Engineer: The target is an acyl-CoA thioesterase from Bacteroidales, or possibly one domain of it, and the design is a 69-residue minibinder.

Target sequence: MSKTLNSSLHDFKHRSPIQIRFNDIDQLSHVTNSVYQQYFDLGRLNYFTDVFEEQMDWESKGLILASITINYLKPIKMWDKIEVLSRIVEIGNKSLRMEQKIMNHSMNSIAAESQCVMVCYSNSLGETIKIPENWQKRIIAFENSVKLRVKI

Starting binder: MSEEERFVADRVRYYLRFAGVRPLSDEELLQLFGGPFDVSQDGNTLTYSQSEENMRAFFRALRRLKERQ

Where does the binder sit?

Analyst: Its second strand pairs with the target strand running from A66 to Y72. Its first helix lies against target Q37, D41, L45 and W58, and its third reaches target I64, Y121, N123 and T128. All structures and outcomes here are computed, not measured.

Engineer: Each candidate is compared with the parent, the best design so far. What does R11F do in the binder's first helix?

Analyst: It is predicted to impair binding. The arginine forms a hydrogen bond with target Q37 and a salt bridge with D41, while resting against L65. Phenylalanine keeps only the L65 contact. Those polar bonds seem worth more than relief from the like charge of nearby target R44.

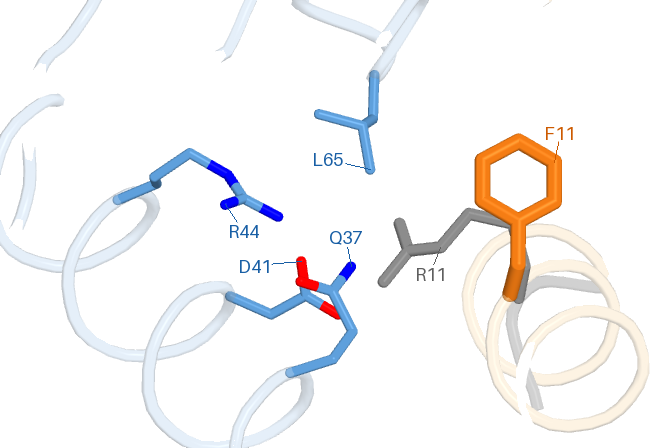
Binder swap R11F with target Q37, D41, R44 and L65, showing the old side chain in gray, the new one in orange and target residues in blue. Only one of the repeated predictions is pictured each time, with dashes for its possible hydrogen bonds; only those that persist from model to model count as bonds in the text.

Engineer: What about Y15F in that helix, with S49A in the second strand?

Analyst: The pair comes out far behind in the prediction. Binder Y15 lies against target W58 and I64 and hydrogen-bonds to the backbone of L65. Phenylalanine, lacking the hydroxyl, loses that bond and trades W58 for Y121. The alanine only grazes target A66 and S67, where serine sat against S67, and binder E52 loses its hydrogen bond to target T128. The missing hydroxyl is a plausible cause, but either swap could contribute.

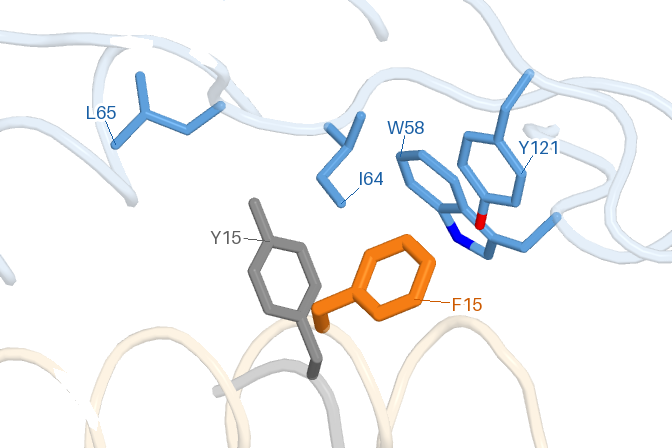
Binder swap Y15F with target W58, I64, L65 and Y121.

Engineer: How does L46I fare in the second strand?

Analyst: It comes out behind in the prediction. Both residues pair with the backbone of target I70, and isoleucine adds contact with Y72. Binder F7 and T47 also gain contacts, while binder Y48 loses target L65. Isoleucine usually suits strands, and these contacts do not clearly explain the setback.

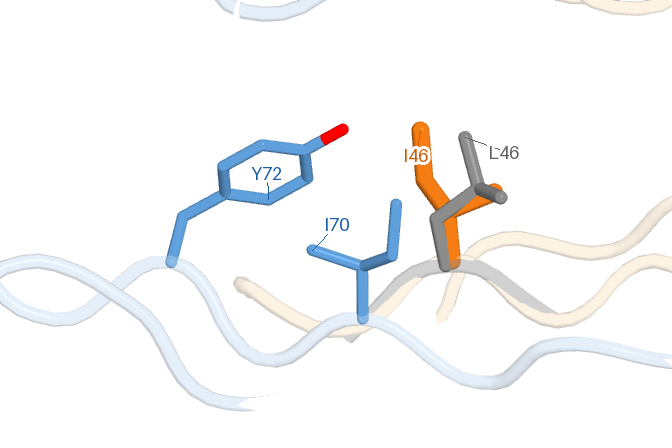
Binder swap L46I with target I70 and Y72.

Engineer: And F7E, in the first helix?

Analyst: That is predicted to impair binding severely. The parent's phenylalanine rests on target Q37, but with glutamate the binder has no reliable placement, so there are no new contacts to read. A charge may be poorly tolerated so near the target's nonpolar I68 and I70.

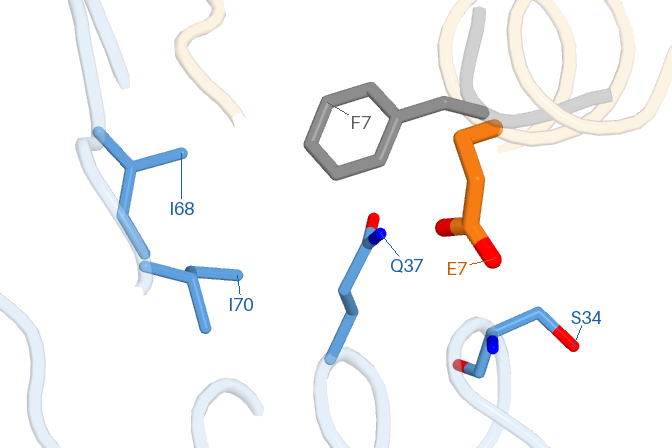
Binder swap F7E with target S34, Q37, I68 and I70.

Engineer: What happens with Y15R, plus Q41S in the first strand?

Analyst: This candidate falls far behind in the prediction, and its position on the target becomes uncertain. Binder Q41 only brushes target N33 and Y72, whereas Y15 supplies both ring packing and a bond to the target backbone. Putting a charge beside target W58 and I64 looks the likelier problem, though the swaps are not separated.

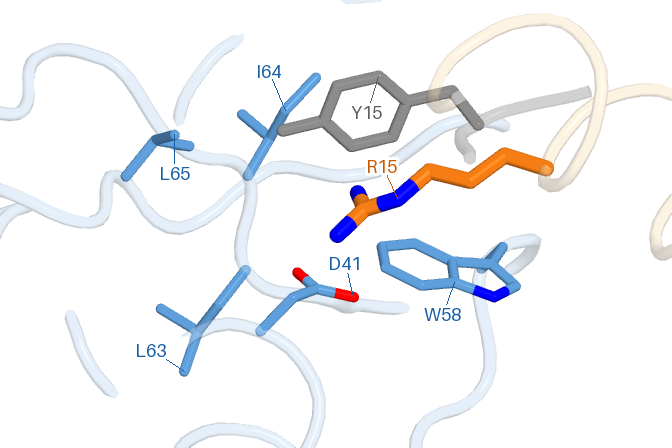
Binder swap Y15R with target D41, W58, L63, I64 and L65.

Engineer: Take R11V together with M55L in the third helix.

Analyst: Together they are predicted to impair binding. Valine gives up the bonds to target Q37 and D41 and scarcely reaches L65. Leucine makes only glancing contact with target I64 and A66, where methionine fitted closely. Binder Y15, F18 and E52 lose contacts too. The result is consistent with R11F, although the leucine may share the blame.

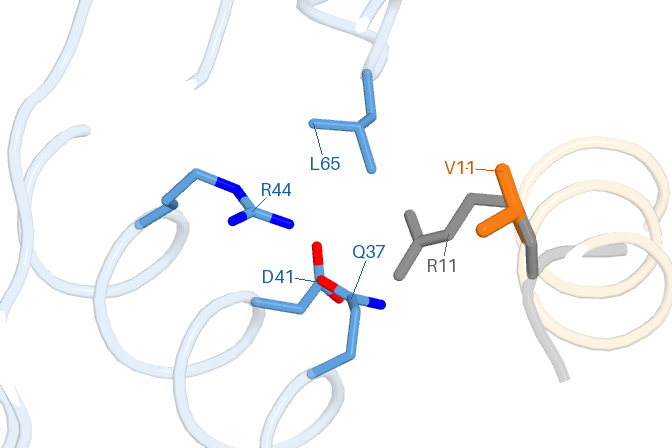
Binder swap R11V with target Q37, D41, R44 and L65.

Engineer: What does Y48F do in the second strand?

Analyst: It comes out about level in the prediction, so the parent stays. Either ring lies against target L65 and I68, the backbone pairing with I68 holds, and binder R6 picks up target S34. This hydroxyl appears dispensable.

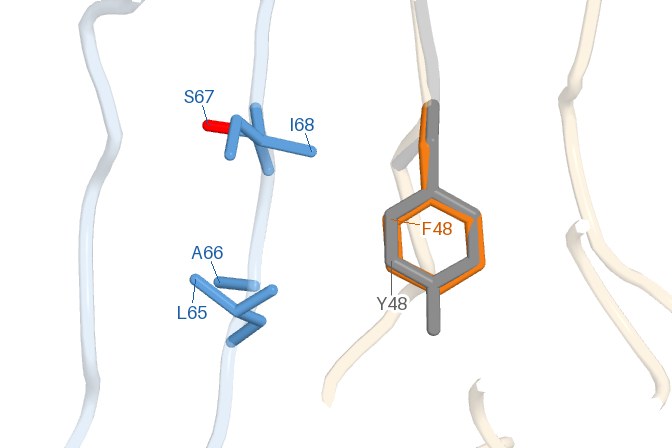
Binder swap Y48F with target L65, A66, S67 and I68.

Engineer: And Y48M at the same position?

Analyst: Methionine is predicted to improve binding, and this candidate becomes the parent. It touches the same target residues, L65 and I68, and keeps the backbone pairing, so the contacts alone do not explain the gain. A flexible, unbranched side chain may fit this nonpolar surface better than a rigid ring.

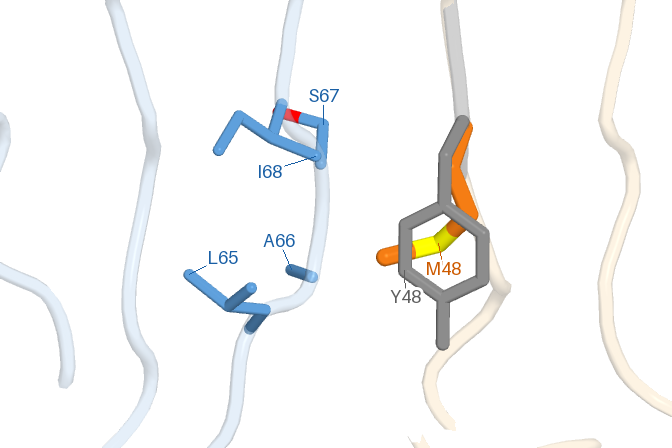
Binder swap Y48M with target L65, A66, S67 and I68.

Engineer: How about F7Y and F18Y, both in the first helix?

Analyst: They are predicted to impair binding substantially. In this parent, F7 touches target Q37 and I70, and tyrosine retains only Q37. Binder F18 touches target L45 and W58, and tyrosine retains only W58. A hydroxyl can be costly beside nonpolar groups, but which one matters here is unresolved.

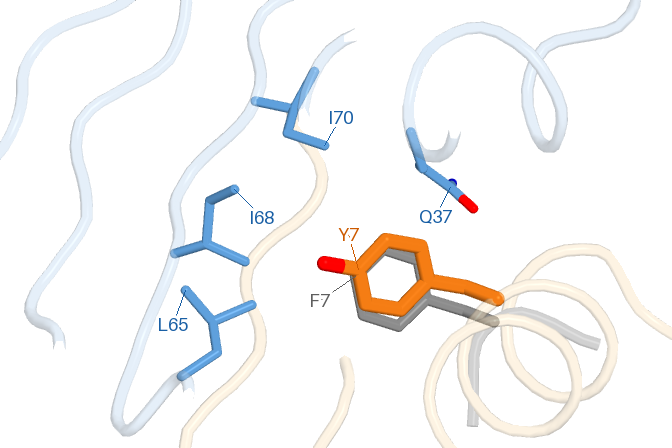
Binder swap F7Y with target Q37, L65, I68 and I70.

Engineer: What about Y14F, also in that helix?

Analyst: Predicted binding is essentially unchanged, and the swap is not kept. The ring still sits against target D41 and now reaches L45 as well. The tyrosine makes no hydrogen bond to the target, which may be why its hydroxyl is not missed.

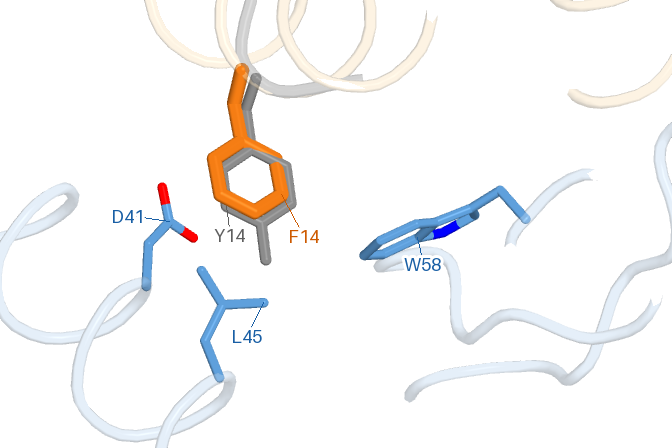
Binder swap Y14F with target D41, L45 and W58.

Engineer: And F18M, a turn further along?

Analyst: It roughly ties with the parent in the prediction and is not carried forward. Methionine keeps target W58 and lets go of L45, as tyrosine does. That suggests a ring is optional here, and that losing L45 is not enough to explain the result for F7Y with F18Y.

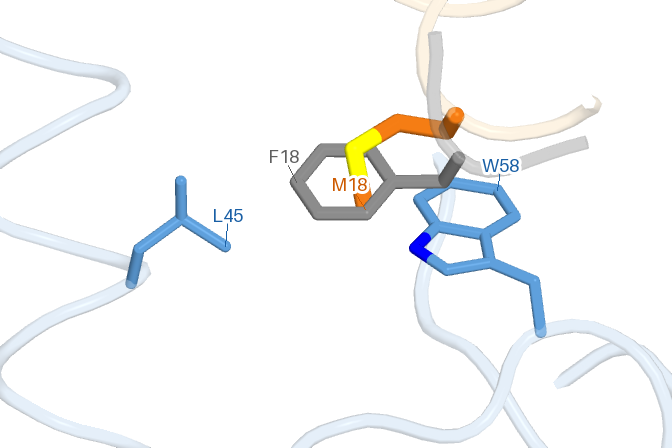
Binder swap F18M with target L45 and W58.

Engineer: What does F7E do now that the parent carries M48?

Analyst: It again comes out far behind in the prediction. The ring's contacts with target Q37 and I70 give way to a complex with no dependable arrangement. Seeing this in both parents supports a preference for a nonpolar side chain here.

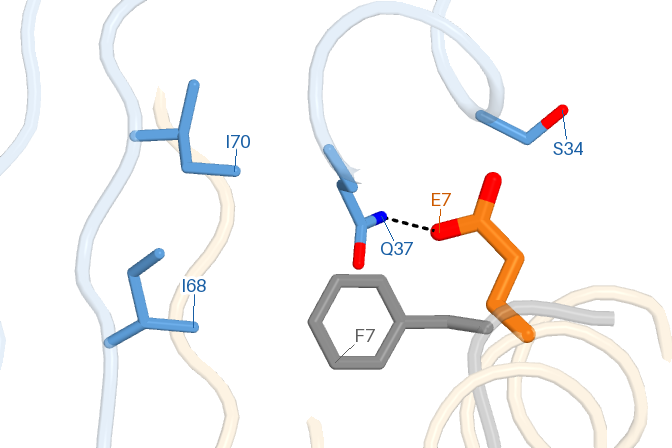
Binder swap F7E with target S34, Q37, I68 and I70.

Engineer: Back in the second strand, how does M48L fare?

Analyst: Leucine is predicted to impair binding. The backbone still pairs with target I68, but the side chain no longer lies against L65 or I68, and a new hydrogen bond from binder T47 to target T69 does not compensate. Tyrosine, phenylalanine and methionine all reach that surface, so leucine may be too short or awkwardly branched.

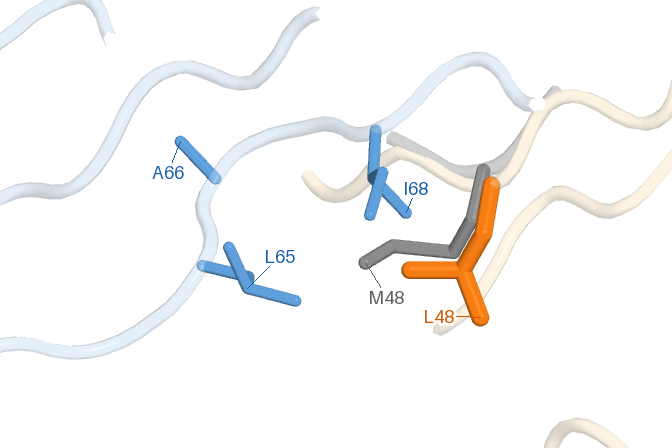
Binder swap M48L with target L65, A66 and I68.

Engineer: What about Q50I in that strand, with M55I in the third helix?

Analyst: The pair comes out ahead in the prediction and becomes the parent. Binder I50 gives up glutamine's hydrogen bond to the backbone of target L65, but keeps both backbone pairing and packing with A66. At binder position 55, methionine touches target I64 and V119, while isoleucine touches I64 and Y121. Binder R56 also gains a salt bridge with target E127. Compact nonpolar side chains may suit this patch, but neither swap can be credited alone.

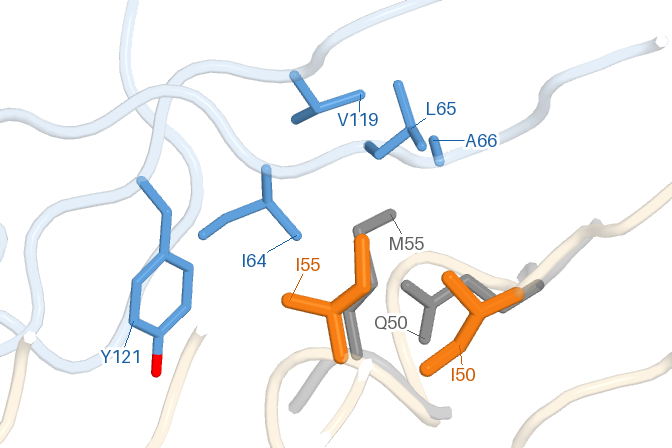
Binder swaps M55I and Q50I with target I64, L65, A66, V119 and Y121.

Engineer: And P36L, in the second helix?

Analyst: It is predicted to improve binding, making this the new parent. Neither proline nor leucine has a persistent contact with the target. Elsewhere, binder F58 now meets target I64, and binder F59 meets target W58. The effect seems indirect, perhaps because replacing a rigid proline lets the third helix settle differently.

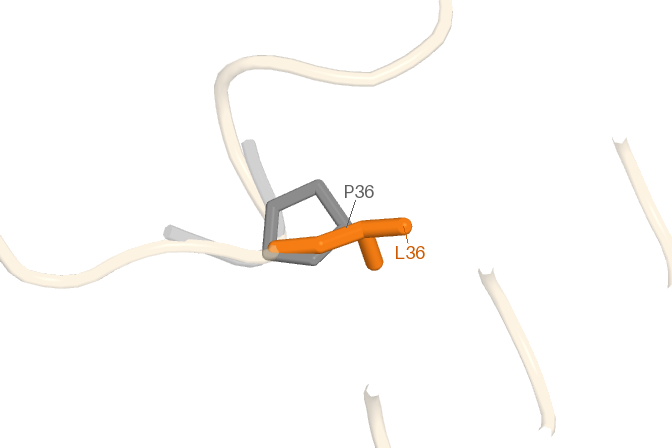
Binder swap P36L, with no target residue near enough to be drawn.

Engineer: What does A19L do in the first helix?

Analyst: It makes no clear difference to predicted binding, so the parent stays. Alanine has no lasting target contact, whereas leucine reaches target W58, and binder R6 picks up target S34. Other binder side chains already cover W58, so further packing may add little.

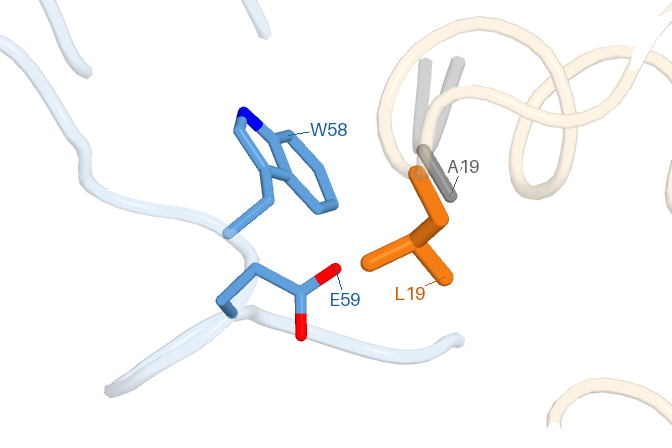
Binder swap A19L with target W58 and E59.

Engineer: Which design is best overall?

Analyst: The one carrying P36L, Y48M, Q50I and M55I. It comes out far ahead of the start in the prediction, with a confidently modelled interface.

Its sequence is: MSEEERFVADRVRYYLRFAGVRPLSDEELLQLFGGLFDVSQDGNTLTMSISEENIRAFFRALRRLKERQ

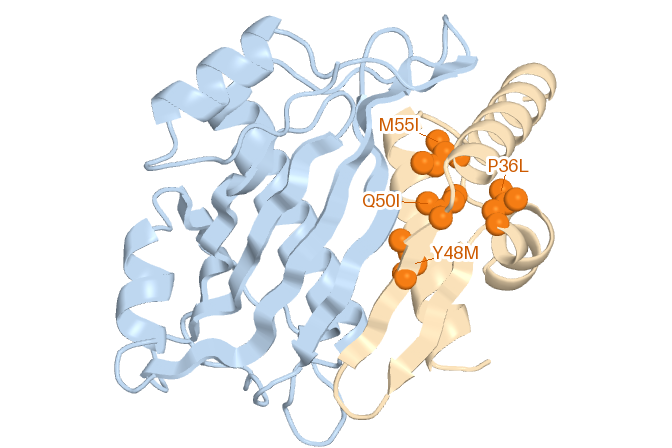
The whole final complex, with the target in pale blue, the binder in pale orange and side chains that differ from the start as orange spheres.

Engineer: So what does this target want from a binder?

Analyst: The predictions favor a strand that pairs with the backbone of target A66, I68, I70 and Y72, with leucine at binder position 46 and methionine at 48. On the first helix, they favor phenylalanine at 7 against target Q37, I68 and I70, and arginine at 11 for Q37 and D41. They also favor keeping tyrosine at 15, covering target W58 and I64 while bonding to the L65 backbone, though that evidence comes from paired swaps. Binder positions 14 and 18 tolerate the nonpolar replacements phenylalanine and methionine, respectively.

Around target I64, A66 and Y121, they favor nonpolar cover from binder I50 and I55, taken together, alongside F58 and F59. Binder E52 and R63 add hydrogen bonds to target T128 and N123, and leucine is preferred to proline at binder position 36, away from the interface.

They disfavor glutamate at binder position 7, nonpolar replacements for R11, isoleucine at 46, leucine at 48, and tyrosines at 7 and 18 together. Extra contacts alone are no guarantee of better predicted binding.